Shaping a minibinder against the zinc uptake regulation protein

The surface our binder covers is made of helices and neighbouring loops, with nonpolar side chains lying among polar and charged ones. It belongs to the zinc uptake regulation protein from Acetobacteraceae.

Here is the target: MKEHVTQPSRGVHQASNAPNGRITSLLNDVIEVLTETDFPLSAYDILRCVSRPDRRRLAPPTIYRALEKLIANGLVGRLESRNAFVRIRTGDPSRLVYCICDRCGAAQAVENTSSCQLIDSAAETLGFQVRHRVMEVQGVCAQCSTCPSFSSASQHPNQNDLPTRAPK

We start from this 88-residue minibinder: VLTYRQRRSLLLLAIGLLIEEIEEQLKKAKSPGEKRKAKAALRELEQLMAEIDALEEELEGDEEGDRRERYRRLWDRMEEIERRFFGN

Structure prediction before any mutation:
């Protein structure tokens, strides 16, 4: 159908499919996308994954606002070193240490109160009051450490049984 | 899989954002019908929040699966309120 003769003028959707007032489905979809992967996703990646026809009006600022709310409610964590986001799976968000694998890119979190206390105590020797901590370490995860191709100098981690985000 | 506490947090967040959006539309409403529709949706959402608070007290000691199912039903009710206000 080239012409919208039953609708005069430009556009059946000049007002869009509706204001995208489906904030609940957006929040749920973001959580589902982040739950289904161990890989941190950028806001752009999340936007692509949650894009649906009924969300044409979901501009990038809307996804950032949703992420900000999810972070404030302890449901999503931001990895500052990767400018990416993960679902918080367990533990107190303020006490999580994220272990980010240099080979596969997966992130795992572990809650560690002792590390928080040591960091805060070190900062206090300067008279510094800690209000927020970002605790990220980079290295090699257990799966990549035991992978035969990784043990042989990891020339192709994306090809050698390492989980990758392959399109289906 | 979300824990029941995570489902509760997500539900309360979603209700809060929905209330904010409907309050914005109430401010812009130009007809009495639009205003009535917005106020009715807000009352339903406020009642839902009260039910969530009462449910949390009721569920202490209950099994995780039972808690998850109760919160799933509340999520569905929130989505129905959203659909009725914004249309399909």
């Amino acid at each position: 159908m080239k012409e919208h003769v039953t609708q005069p003028s430009r556009g059946v959707h000049q007002a869009s499919n509706a204001p995208n007032g489906r904030i609940t489905s957006l929040l749920n979809d973001v959580i589902e996308v982040l739950t289904e992967t161990d890989f941190p996703l950028s806001a752009y990646d999340i936007l692509r994954c949650v894009s649906r026809p009924d969300r044409r009006r979901l501009a990038p600022p809307t996804i950032y606002r949703a992420l900000e709310k999810l972070i404030a409610n302890g449901l999503v964590g931001r990895l500052e070193s990767r400018n990416a986001f993960v679902r918080i799976r367990t533990g107190d968000p303020s006490r999580l240490v994220y272990c980010i694998c240099d080979r596969c890119g997966a992130a795992q979190a572990v809650e560690n109160t002792s590390s928080c206390q040591l960091i805060d105590s070190a900062a206090e020797t300067l008279g510094f009051q800690v209000r927020h901590r970002v605790m990220e370490v980079q290295g090699v995860c257990a799966q990549c450490s035991t992978c035969p191709s990784f043990s042989s100098a990891s020339q192709h981690p994306n090809q050698n049984d390492l989980p990758t985000r392959a399109p289906k | 899989v979300l824990t029941y506490r995570q489902r509760r947090s997500l539900l309360l967040l979603a209700i809060g954002l929905l209330i904010e959006e409907i309050e914005e539309q109430l401010k812009k409403a130009k007809s009495p019908g639009e205003k009535r529709k917005a106020k009715a949706a807000l009352r339903e959402l406020e009642q839902l929040m009260a039910e969530i608070d009462a449910l949390e007290e009721e569920l202490e000691g209950d099994e995780e699966g039972d808690r998850r199912e109760r919160y799933r039903r509340l999520w569905d009710r929130m989505e129905e309120i959203e659909r009725r206000f914004f249309g399909n």

Every structure and every effect on binding described here is computed, not measured.

At the outset, the binder's first helix lies across the target's I23, L27, I31, L70 and L75, while its third helix meets the target around T24. We compare each mutant with the working design, the best one so far.

The first mutant combines A14→S, E21→L and E82→L, and is far less likely to bind, by the model. A14 and E82 both rest on target T24, with E82 hydrogen bonding to it, while E21 only grazes the target. Leucine cannot make that bond, a possible cause, but the mutant has no reliable placement to inspect.

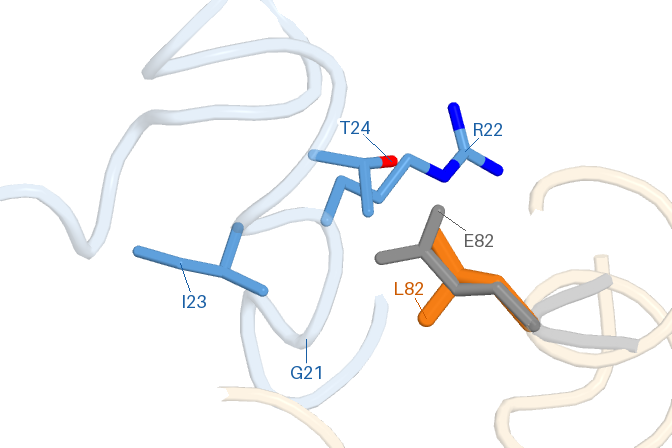
E82→L is overlaid on the earlier pose near target G21 to T24, with the old side chain gray, the new one orange and target residues blue. Each close-up shows one of several predicted models, with close polar atoms joined by dashes; the text follows the consensus of the predictions, so the two can differ.

Next, S9→Y is predicted to bind much more weakly. The small serine sits against target L75, and with tyrosine the model finds no convincing complex. Probably there is too little room for a ring.

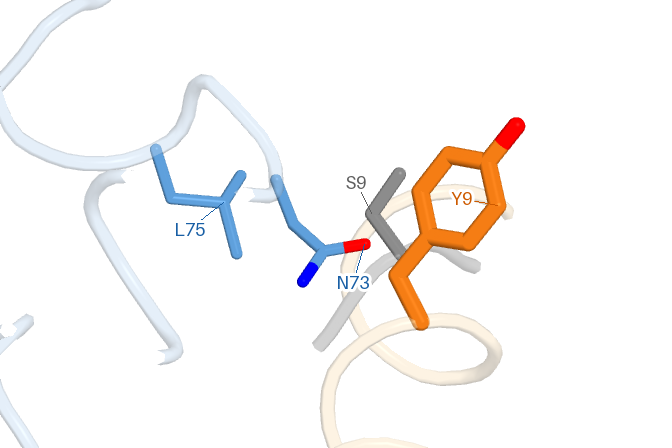
S9→Y is shown beside target N73 and L75.

Together, S9→D, L18→A and E79→D are predicted to be very harmful. S9 touches target L75, L18 touches target I23, and E79 has no steady partner. The new pose is uncertain, so either a charge beside leucine or reduced nonpolar contact could be responsible.

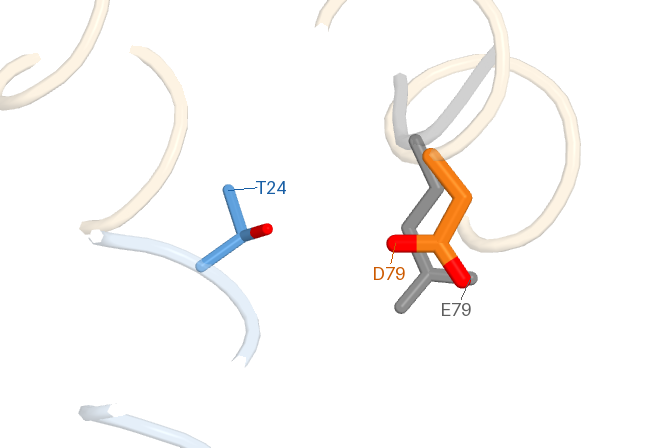
E79→D is overlaid on the earlier pose near target T24.

With L2→Y, we expect a far weaker binder. This loop leucine lies against target I31 and R87, whereas the tyrosine version cannot be placed with confidence. The contacts do not explain so large an effect.

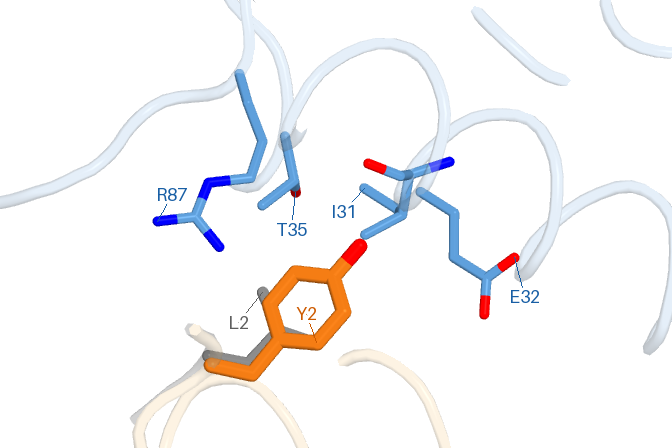
L2→Y is overlaid on the earlier pose near target I31, E32, T35 and R87.

L18→K is far inferior by the score. Leucine covers target I23, but lysine finds no lasting contact; the binder shifts, and its E82 stops packing against target T24. That isoleucine seems to want a nonpolar neighbour.

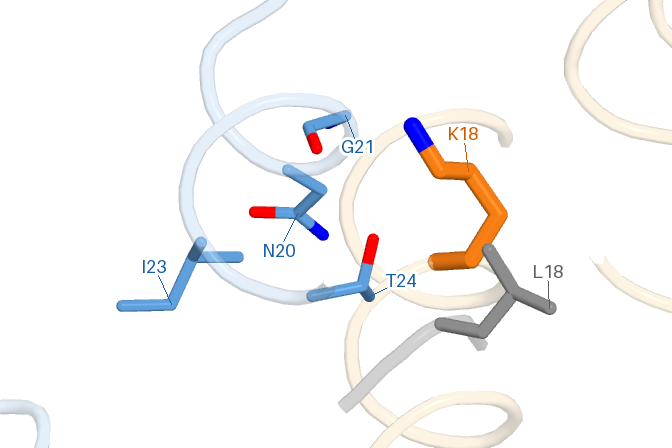
L18→K appears with target N20, G21, I23 and T24.

L13→M is predicted to be harmless, though no improvement. The flexible methionine keeps leucine's contacts with target K69, L70 and N73 but leaves target L27. As the binder shifts, L2 disengages and E20 forms a salt bridge with target K69, perhaps an even trade. We keep leucine.

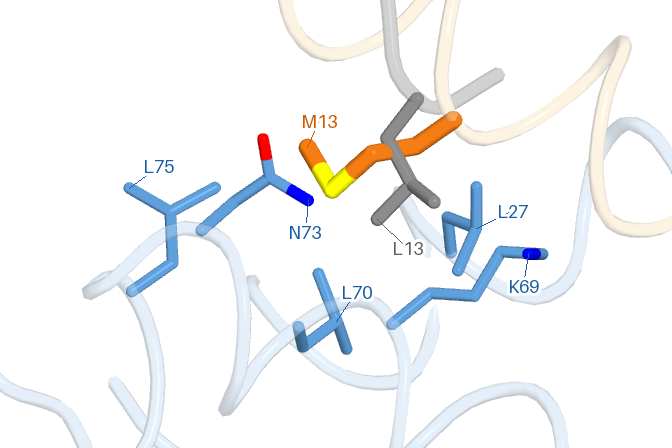
L13→M is shown among target L27, K69, L70, N73 and L75.

On the third helix, W75→Q is predicted to weaken binding greatly. Tryptophan leans on target T24 and N28, which glutamine scarcely reaches. Contacts also come and go elsewhere, but losing the broad ring is a plausible cause.

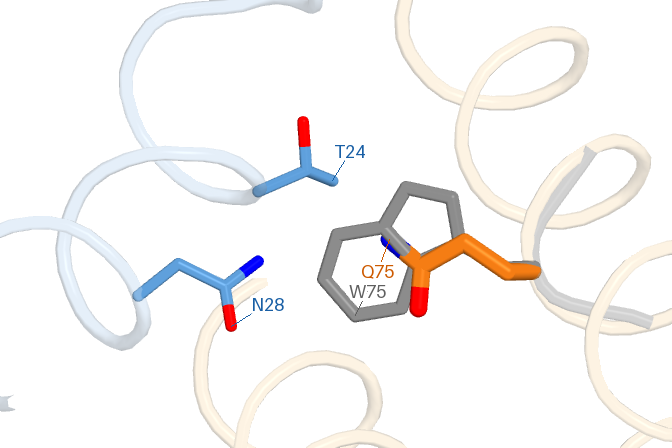
W75→Q appears by target T24 and N28, with the old binder overlaid on the new pose.

The mutant carrying A14→D, L18→A and E79→A is much less likely to bind, by the model. No dependable pose emerges. Position 79 had no steady contact to lose, so suspicion falls on a charge crowded against target T24 at position 14, or the shortened side chain facing target I23.

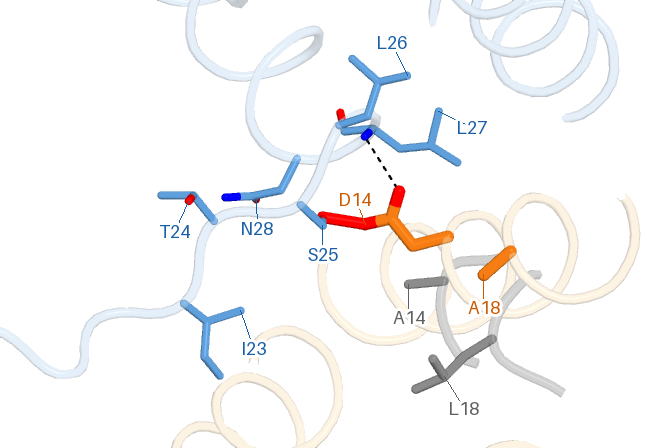
A14→D and L18→A are shown with target I23 to N28.

L10→F, A14→G and E82→D together are inferior by the score. In a shifted pose, F10 keeps target I31 and trades target L75 for L27 and N28, while G14 hardly meets target T24. D82 adds hydrogen bonds to the target backbone from R22 to T24. Glycine may loosen the helix, but this mutant cannot separate the effects.

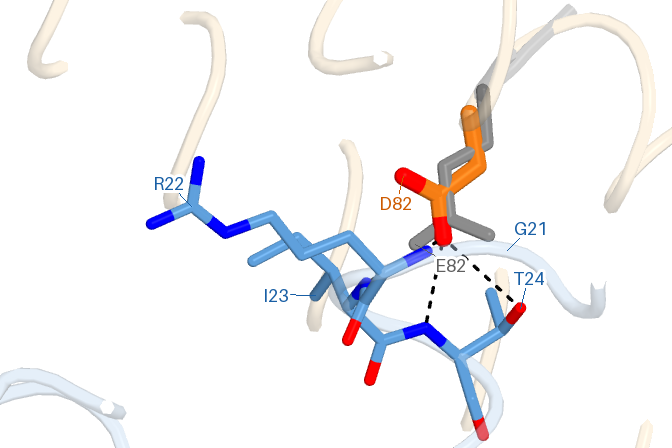
E82→D appears by target G21 to T24, with the old binder overlaid on the new pose.

E21→Y leaves predicted binding about the same. Tyrosine settles against target I23, which glutamate only brushes, so an added contact need not bring a gain. We keep glutamate.

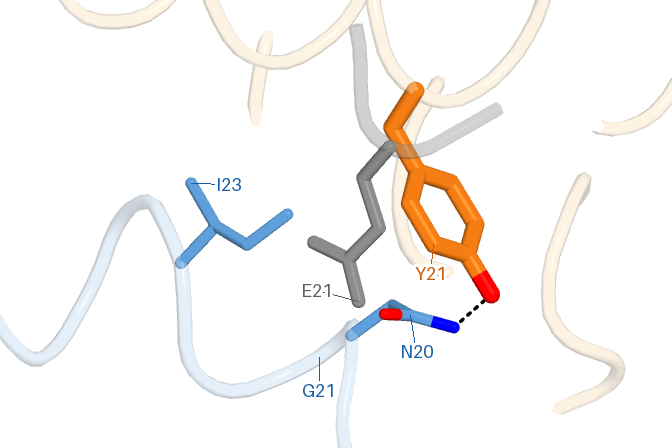
E21→Y is shown near target N20, G21 and I23.

Now take L17→F, E82→F and F86→V, expected to give a much weaker binder. Originally L17 nestles among target I23, L27 and K69, E82 hydrogen bonds to target T24, and F86 touches target G21. The mutant's placement is unresolved; crowding and the missing hydrogen bond are both candidates.

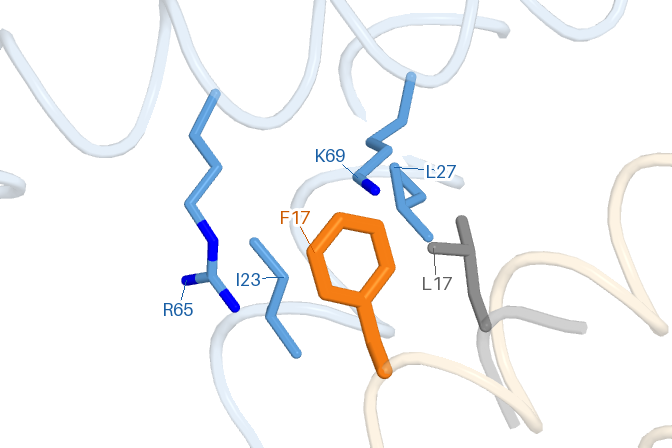
L17→F appears among target I23, L27, R65 and K69.

With E82→D alone, the binder is predicted to bind more tightly. The shorter acid keeps the hydrogen bond to target T24 and gains a salt bridge with target R22, suggesting a better positioned charge. This becomes the working design. It also implies that the earlier setback with D82 involved its companion substitutions.

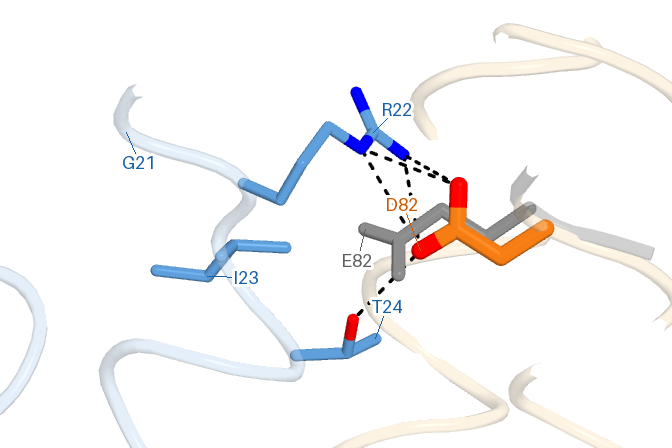
E82→D is shown with target G21, R22, I23 and T24.

From there, L18→R, D82→E and F86→Y are predicted to be strongly harmful. All three positions lie near target R22, and the mutant has no trustworthy pose. It undoes the previous gain, and the new arginine may also repel the target's.

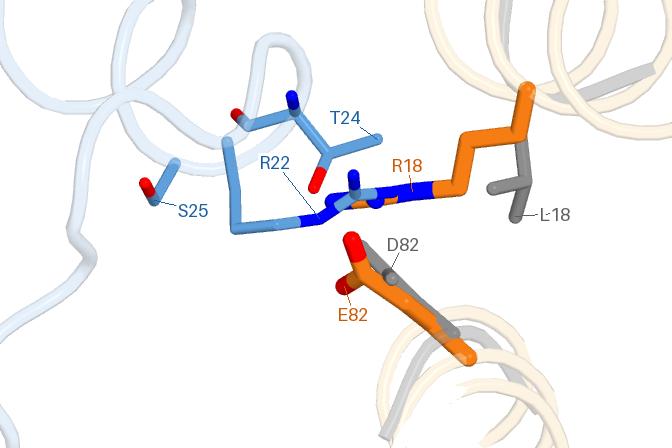
D82→E and L18→R are overlaid on the earlier pose near target R22, T24 and S25.

L13→A, G65→A and E79→Q yield what is expected to be a stronger binder. A13 still touches target K69, L70 and N73, but not L27. Q79, unlike the glutamate, hydrogen bonds to target N20 and the backbone of target G21. The binder shifts, releasing L2 and letting S9 bond to the backbone of target N73. Position 65 has no steady target contact, though alanine may stabilize its helix. We cannot assign individual credit, and all three enter the working design.

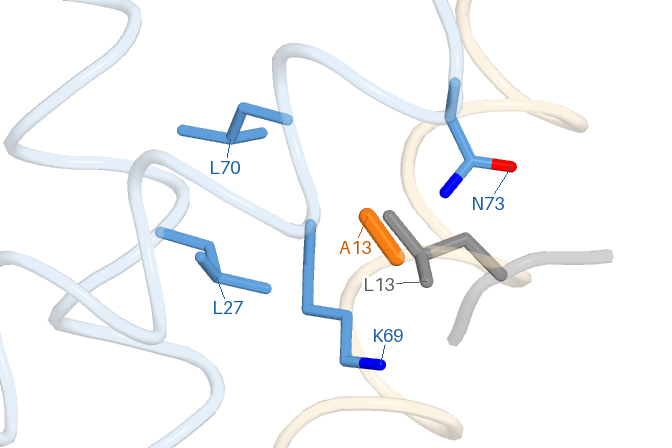
L13→A is shown among target L27, K69, L70 and N73.

R83→H is about level by the score. Both side chains touch target P19, and the hydrogen bond moves from that residue's backbone to that of target N20. Binder Q79 meanwhile loses its bond to target G21. Arginine stays.

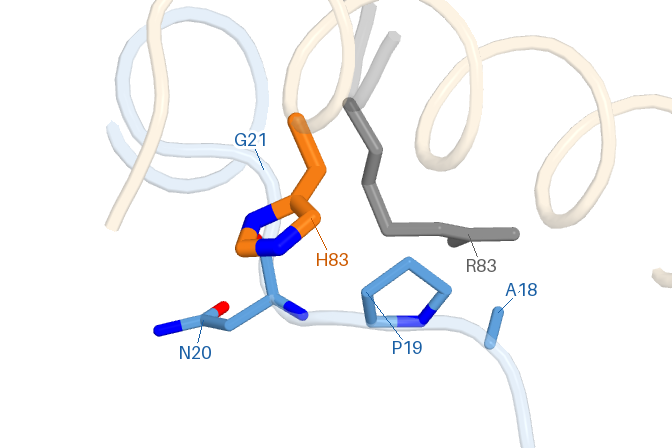
R83→H appears beside target A18 to G21.

Combining L10→F, E24→K and M78→F also makes little predicted difference. F10 extends leucine's reach to target T24, N28 and I31, but K24 replaces a salt bridge to target R65 with a like charge, and F78 only skims target T24, where methionine rested. Gains and losses may cancel, and we carry none forward.

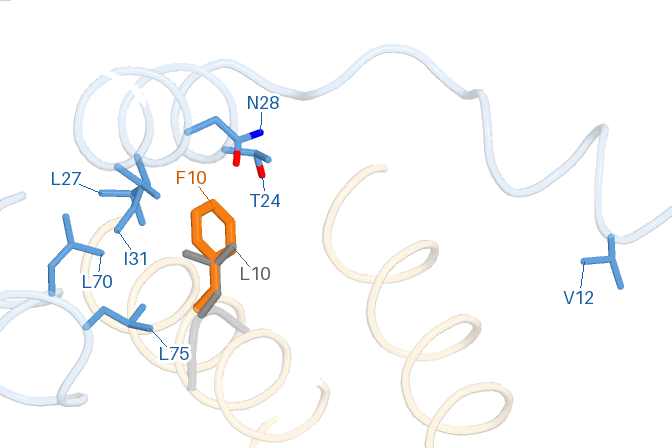
L10→F is shown with target residues including T24, L27, N28, I31 and L75.

W75→F is predicted to be helpful. By now tryptophan only grazes target N28, whereas phenylalanine sits against target T24. Binder M78 gives up that threonine, while the tail engages: G87 makes a backbone hydrogen bond with target R22, and N88 meets target P19. Given glutamine's result in the starting design, a compact ring seems to matter more than simply shrinking the side chain. The working design takes F75.

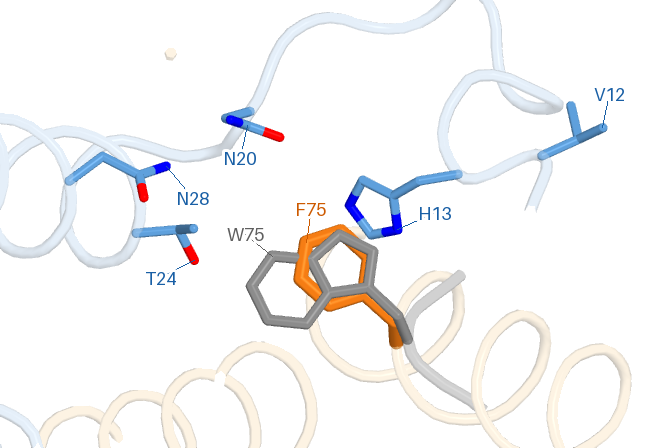
W75→F appears with target V12, H13, N20, T24 and N28.

The mutant with L17→Y, R70→V and N88→Q is predicted to bind far more weakly. Y17 keeps target I23 and R65 but exchanges target L27 and A66 for K69, and the shifted binder loses L18's contact with target I23. Q88 lets go of target P19, and position 70 has no steady contact either way. The ring at 17 may fit poorly, though it is not tested alone.

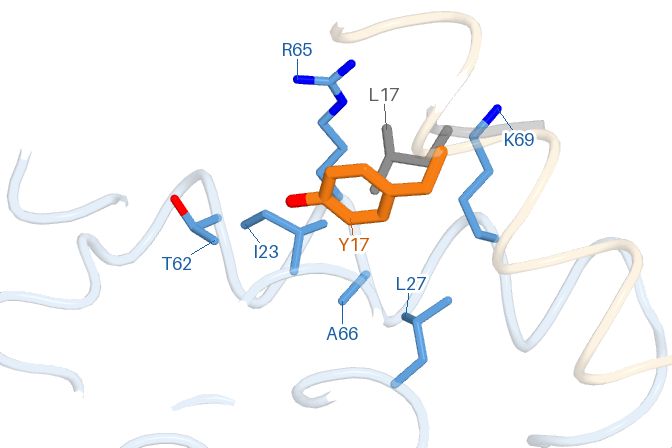
L17→Y appears by target I23, L27, R65, A66 and K69, with the old binder overlaid on the new pose.

The best design therefore carries L13→A, G65→A, W75→F, E79→Q and E82→D. It is far superior to the start by the score, and its interface is modelled with confidence.

Here is its sequence: VLTYRQRRSLLLAAIGLLIEEIEEQLKKAKSPGEKRKAKAALRELEQLMAEIDALEEELEGDEEADRRERYRRLFDRMQEIDRRFFGN

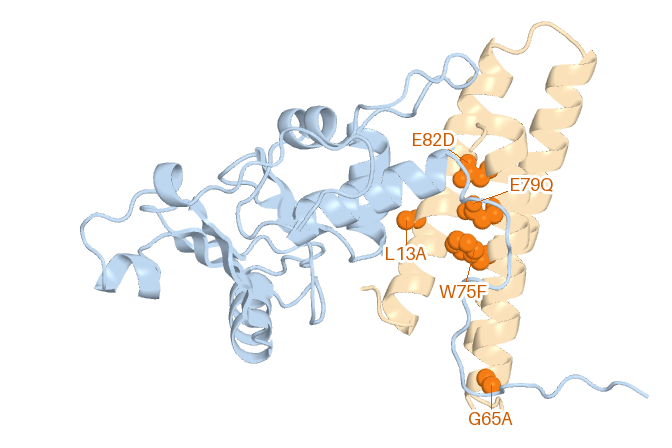
The final complex shows the target in pale blue and the binder in pale orange, with changed side chains as orange spheres.

So what does this target want? On the binder's first helix, the predictions favor leucines at 10, 17 and 18 over target I23 and L27, and a small residue at 9 beside target N73 and L75. Position 13 accepts several nonpolar sizes, while alanine looks safest at 14, though it only changes in combination. Glutamates at 20, 21 and 24 pair with target K69 and R65, although 21 and 24 appear replaceable.

On the third helix, the clearest predicted preferences are phenylalanine at 75, against target T24, and aspartate at 82, which in the final complex hydrogen bonds to that threonine and to the backbone where the target's helix begins. Q79 and R83 add hydrogen bonds to the preceding target loop, and F86 covers target I23 and L58.

The predictions argue against tyrosine at binder positions 2 and 9, lysine at 18 and glutamine at 75. More tentatively, since the evidence comes from combined substitutions, they disfavor aromatic rings at 17 and nonpolar side chains at 82.